A nanobody against a bacterial KANL3/Tex30 hydrolase-like domain

A bulky tryptophan on a helix marked the site, alongside aliphatic side chains and a glycine-rich strand ending in lysine. The target was a bacterial KANL3/Tex30 alpha/beta hydrolase-like domain-containing protein.

Target: MIGELGSDGLVIGGKSMGGRMASLVADECEVAGLVCLGYPFHPPAKPEKTRTEHLAGLVTPTLVVQGDRDRFGTPEEVAGYELSGSIHVHWIPDGDHDLVPRKRSGRTAEQNWVEATEEILGFLNRIVG

Starting nanobody: QVQLQESGGGLVQPGGSLRLSCAASGSIYGIFLSGWYRQDPGKGRELVALIFGEDMIYYAGSVKGRFTISRDNAKNTVYLEMSSLKPEDTAVYYCNAAAILRGRRAGNFWGQGTQVTVSS

All structures and binding outcomes were computed, not measured at the bench. Numbering runs sequentially along each chain, without an antibody scheme. Each variant was compared with the reference, the best design up to that point.

The first variant, p.Leu50Lys with p.Phe52Leu in CDR2, was predicted to bind about as well as the starting design. Leu50 had rested against target Trp113, which lysine only grazed. Leu52 kept the phenylalanine's contact with target Leu37 but lost Ile120. Neither substitution was retained.

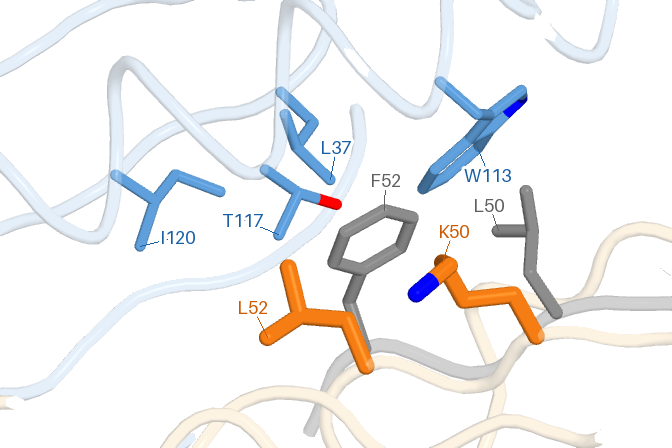
Substitutions p.Leu50Lys and p.Phe52Leu near target Leu37, Trp113 and Ile120, with old side chains gray, new ones orange and target residues blue. Only one of the repeated predictions is pictured each time, with dashes for its possible hydrogen bonds; the description keeps to bonds found in a majority of the models.

Combining p.Tyr58Ile in CDR2 with p.Ile100Tyr in CDR3 made predicted binding worse. Tyr58 had lain against target Val100 and Ala109, and Ile100 against target Leu5. The variant could not be placed reliably, leaving the cause unclear.

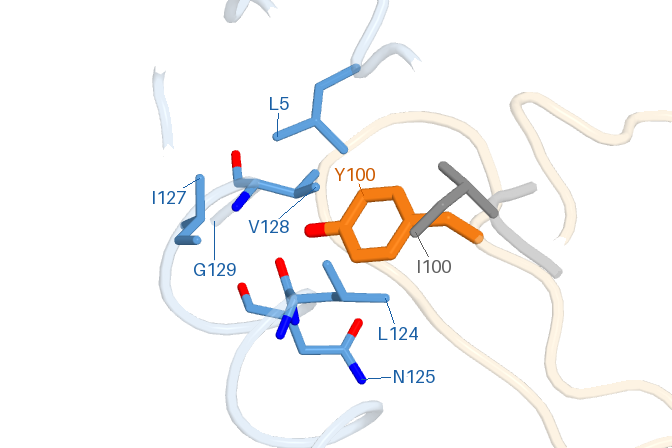
Substitution p.Ile100Tyr laid onto the earlier pose, near target Leu5, Leu124 and Val128.

Judged against the reference, p.Phe32Leu in CDR1 with p.Phe52Gly in CDR2 diminished modelled binding. Phe32 had contacted target Ile2 and Leu124, and Phe52 target Leu37 and Ile120. No dependable pose emerged, but removing both rings plausibly cost hydrophobic burial.

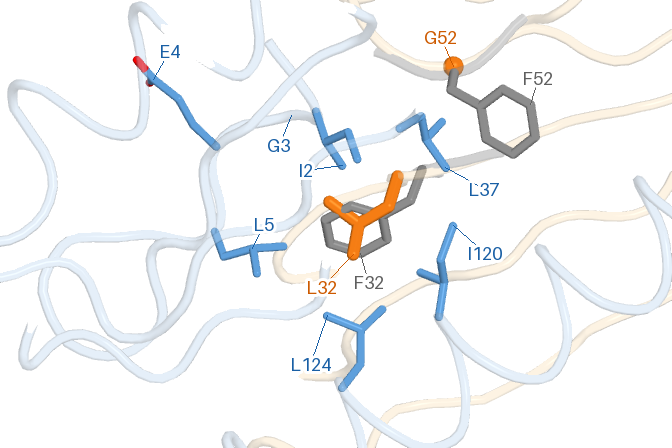
Substitutions p.Phe32Leu and p.Phe52Gly near target Ile2, Leu37, Ile120 and Leu124.

With p.Leu50Met, predicted binding held steady. Methionine is a flexible, nonpolar stand-in for leucine, though the pose was too uncertain to say whether it still met target Trp113. The reference stayed unchanged.

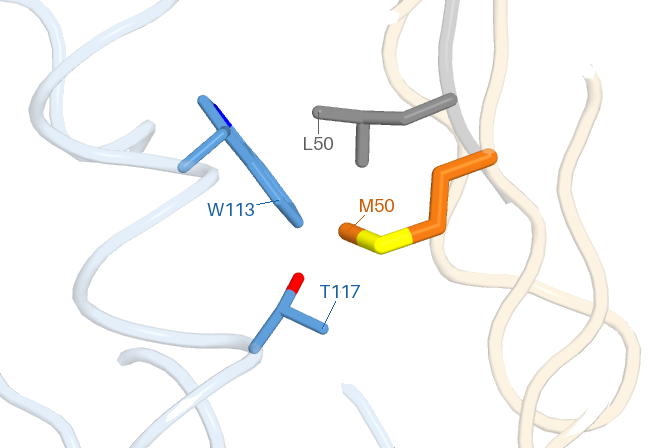
Substitution p.Leu50Met beside target Trp113 and Thr117.

Together, p.Tyr58Asp and the CDR3 substitution p.Ala98Ile appeared to favor binding in the model. Binder position 58 traded target Val100 and Ala109 for a salt bridge with Lys15, while position 98 moved from target Leu121 to Thr117 and Ile120. The pose shifted, bringing binder Phe32 onto target Val11 and Val35, although binder Phe52 lost Ile120. Charge pairing or added nonpolar bulk could have been responsible, and both substitutions entered the reference.

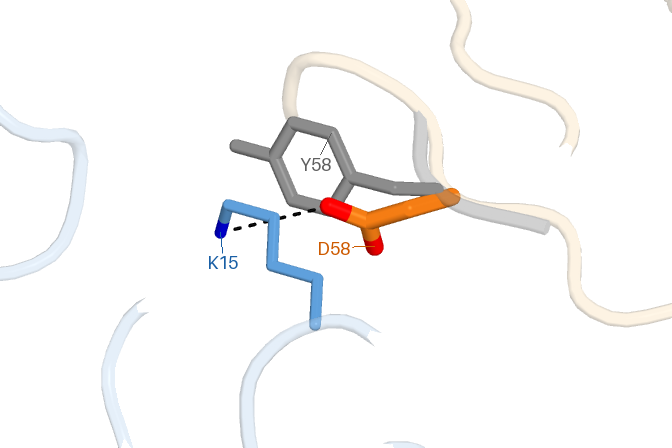
Substitution p.Tyr58Asp beside target Lys15, with the old binder laid onto the new pose.

The computed outcome of p.Phe32Gln was a loss. The ring had sat among target Val11, Val35 and Leu124. Glutamine kept Leu124 and hydrogen-bonded to the Val11 backbone, but the pose moved and binder Phe52 left target Leu37. A polar bond was apparently poor compensation for an aromatic ring in such greasy surroundings.

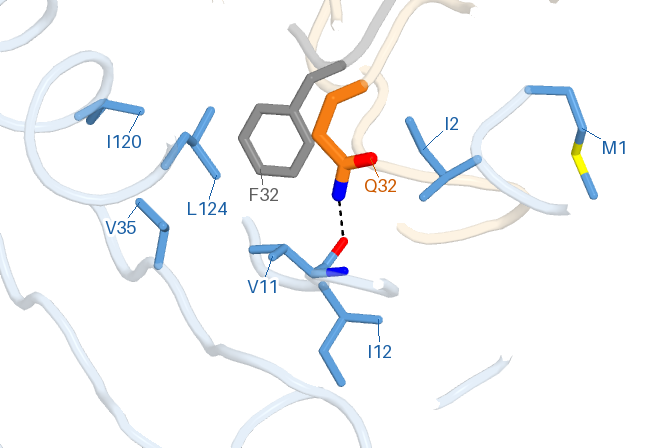
Substitution p.Phe32Gln among target Val11, Val35 and Leu124.

The variant carrying p.Leu50Phe and the CDR3 substitution p.Arg104Trp was predicted to be a far weaker binder. Leu50 had contacted target Trp113, while Arg104, initially salt-bridged to target Asp8, now only skimmed Leu5, Val128 and Gly129. Either larger ring might have been hard to accommodate, but there was no trustworthy pose to check.

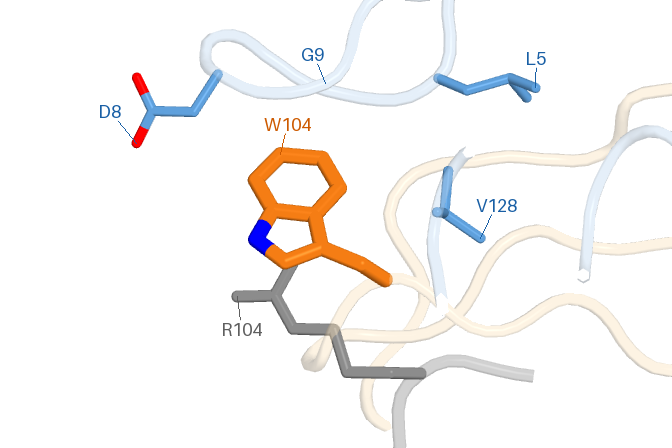
Substitution p.Arg104Trp near target Leu5, Asp8 and Val128.

Pairing p.Ile31Leu in CDR1 with p.Arg104Leu made the nanobody bind worse in the prediction. Binder position 31 lost its faint touch on target Glu4, whereas Leu104 settled against target Leu5 and Gly9 more closely than arginine had. These contacts did not readily explain the decline.

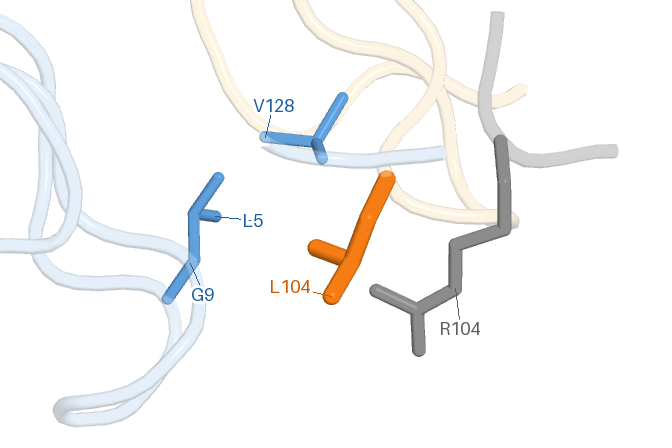
Substitution p.Arg104Leu near target Leu5, Gly9 and Val128.

Relative to the reference, p.Met56Ser in CDR2 greatly improved predicted binding. Methionine had reached to target Gly18 and Ala22. Serine instead lay against Gly14 and Lys15 and hydrogen-bonded to the Lys15 backbone. Glycines leave the main chain accessible, so a short polar residue probably suited this stretch by approaching it closely. The serine was carried forward.

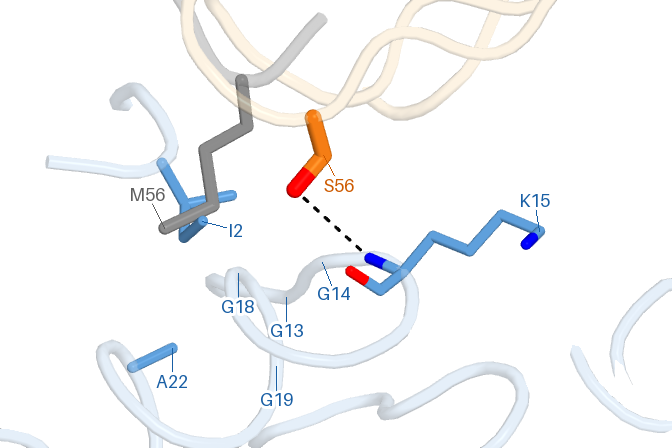
Substitution p.Met56Ser near target Gly14, Lys15, Gly18 and Ala22.

With p.Gly53Asn, also in CDR2, modelled binding improved. Glycine had brushed target Ile2 and Gly3, and asparagine only brushed Gly13. Meanwhile binder Phe52 lost target Val35, and Ser56 kept its hydrogen bond but lost its packing against target Gly14 and Lys15. The gain was not evident from the contacts, but Asn53 joined the reference.

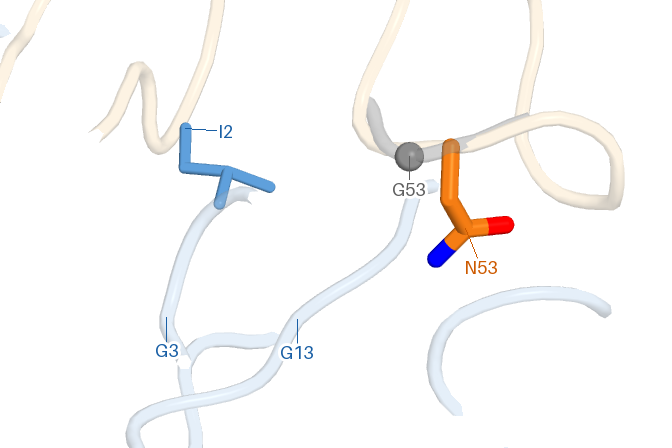
Substitution p.Gly53Asn near target Ile2, Gly3 and Gly13.

On its own, p.Tyr29Leu in CDR1 appeared neutral for predicted binding. Tyrosine had leaned on target Leu5, while leucine scarcely reached Gly6. Target Trp113 lost binder Leu47 but gained packing and a hydrogen bond from framework Tyr37. The changes may have offset each other, and Tyr29 stayed.

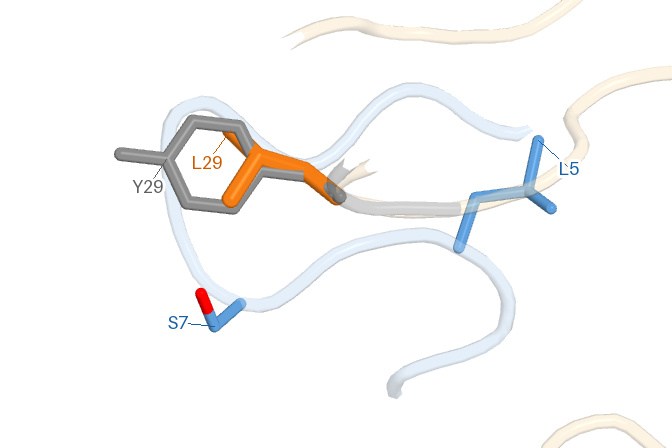
Substitution p.Tyr29Leu near target Leu5 and Ser7.

The computed outcome of p.Ile31Leu with p.Phe52Gln was a large loss. Phe52 had covered target Gly13, Gly14, Lys15 and Leu37, whereas glutamine retained Gly13 and a hydrogen bond to the Gly14 backbone. Position 31 exchanged a slight contact with target Ile2 for a backbone hydrogen bond to Glu4, and binder Phe32 lost target Ile12. New hydrogen bonds seemingly could not replace the ring's coverage, although Leu31 may have shared the blame.

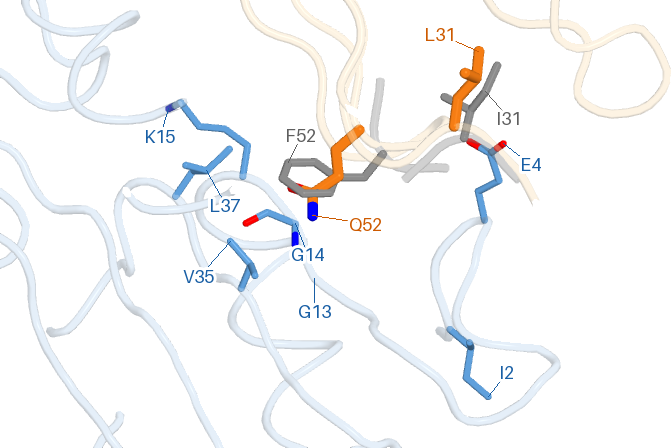
Substitutions p.Phe52Gln and p.Ile31Leu near target Glu4, Gly13, Gly14 and Leu37.

The p.Asn53Leu variant was predicted to bind far more weakly. Where asparagine had grazed target Gly13, leucine pressed against Ile12, while binder Phe32 lost Ile12 and binder Phe52 lost Gly13. The branched, nonpolar side chain may have gained its contact at the expense of both rings.

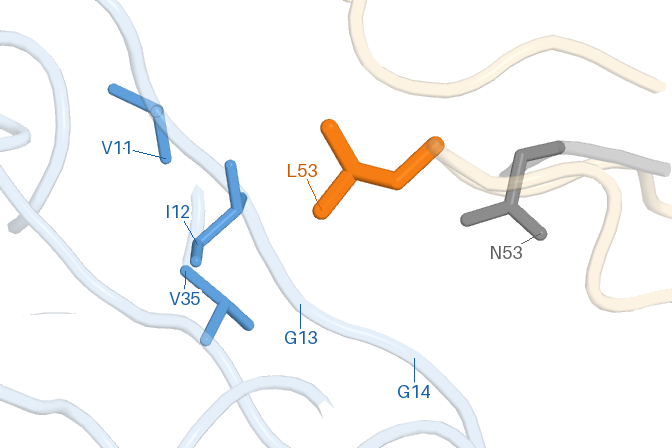
Substitution p.Asn53Leu near target Val11, Ile12 and Gly13, with the old binder laid onto the new pose.

Introducing p.Ser56Gln made modelled binding worse. Serine's hydrogen bond to the target Lys15 backbone gave way to one with the Gly18 backbone, plus contacts with Gly14 and Gly18, and binder Ile100 left target Leu5. Like methionine, glutamine reached out to Gly18, suggesting that short length mattered here and polarity alone was insufficient.

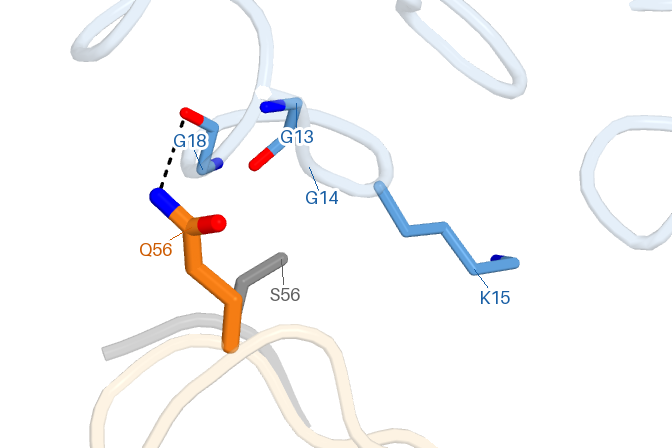
Substitution p.Ser56Gln near target Gly14, Lys15 and Gly18.

Against the reference, p.Glu54Thr with p.Asp55Gly in CDR2 improved predicted binding. Glu54 had made no persistent contact, whereas threonine met target Ile12 and hydrogen-bonded to the Gly13 backbone. Position 55 gave up a marginal contact with target Gly18. As the pose shifted, binder Asn53 bonded to the target Val11 backbone and Ser56 regained Gly14, while binder Tyr29 and Ile100 left target Leu5 and Ile98 left Thr117. Threonine's bond, glycine's flexibility or the removal of two negative charges could each have helped. Both substitutions were kept.

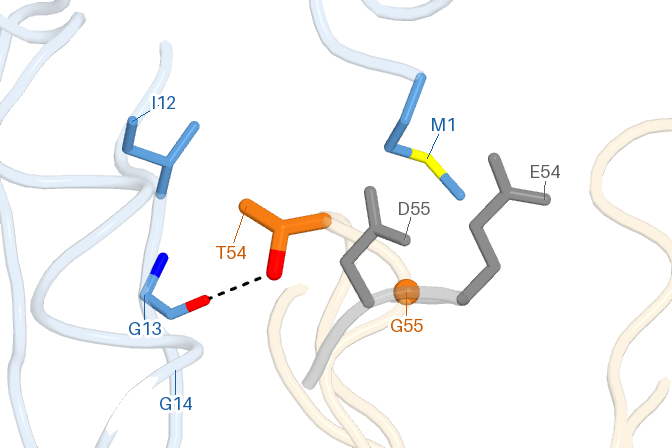
Substitutions p.Glu54Thr and p.Asp55Gly near target Ile12, Gly13 and Gly14, with the old binder laid onto the new pose.

That variant was the best overall, with a confidently modelled interface and far better predicted binding than the start. It carried p.Gly53Asn, p.Glu54Thr, p.Asp55Gly, p.Met56Ser, p.Tyr58Asp and p.Ala98Ile.

Final nanobody: QVQLQESGGGLVQPGGSLRLSCAASGSIYGIFLSGWYRQDPGKGRELVALIFNTGSIDYAGSVKGRFTISRDNAKNTVYLEMSSLKPEDTAVYYCNAIAILRGRRAGNFWGQGTQVTVSS

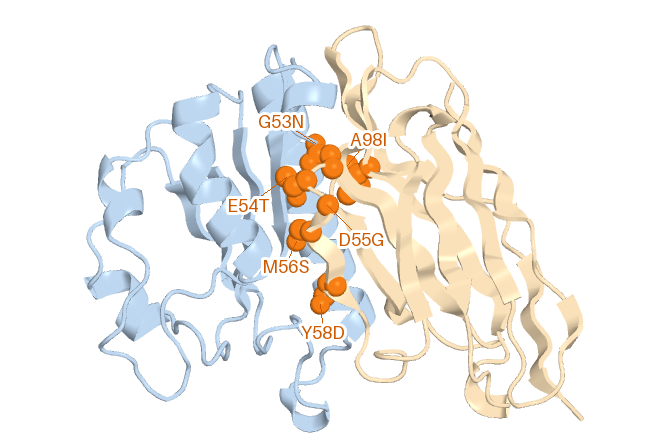
The whole final complex, with the target pale blue, the binder pale orange and side chains that differ from the start as orange spheres.

The predictions favored a binder that combined aromatic packing with small polar residues along the target's exposed main chain. Binder Phe32 filled the patch around target Val11, Ile12, Val35, Ile120 and Leu124, and Phe52 covered Gly13 to Lys15 and Leu37. Binder Asn53, Thr54 and Ser56 hydrogen-bonded to the backbone of target Val11, Gly13 and Lys15, respectively. Binder Asp58 paired with target Lys15, though it also lay near the like-charged target Asp98. On the helical side, binder Tyr37 and Leu50 held target Trp113, Ile100 met Val128, and the backbones of Arg45 and Ala106 bonded to Glu110 and Asn125.

The predictions argued against glutamine at binder position 32, leucine at 53 and long side chains at 56. Less certainly, since the evidence came from paired substitutions and leucine was tolerated early on, they favored keeping a large hydrophobic residue at 52.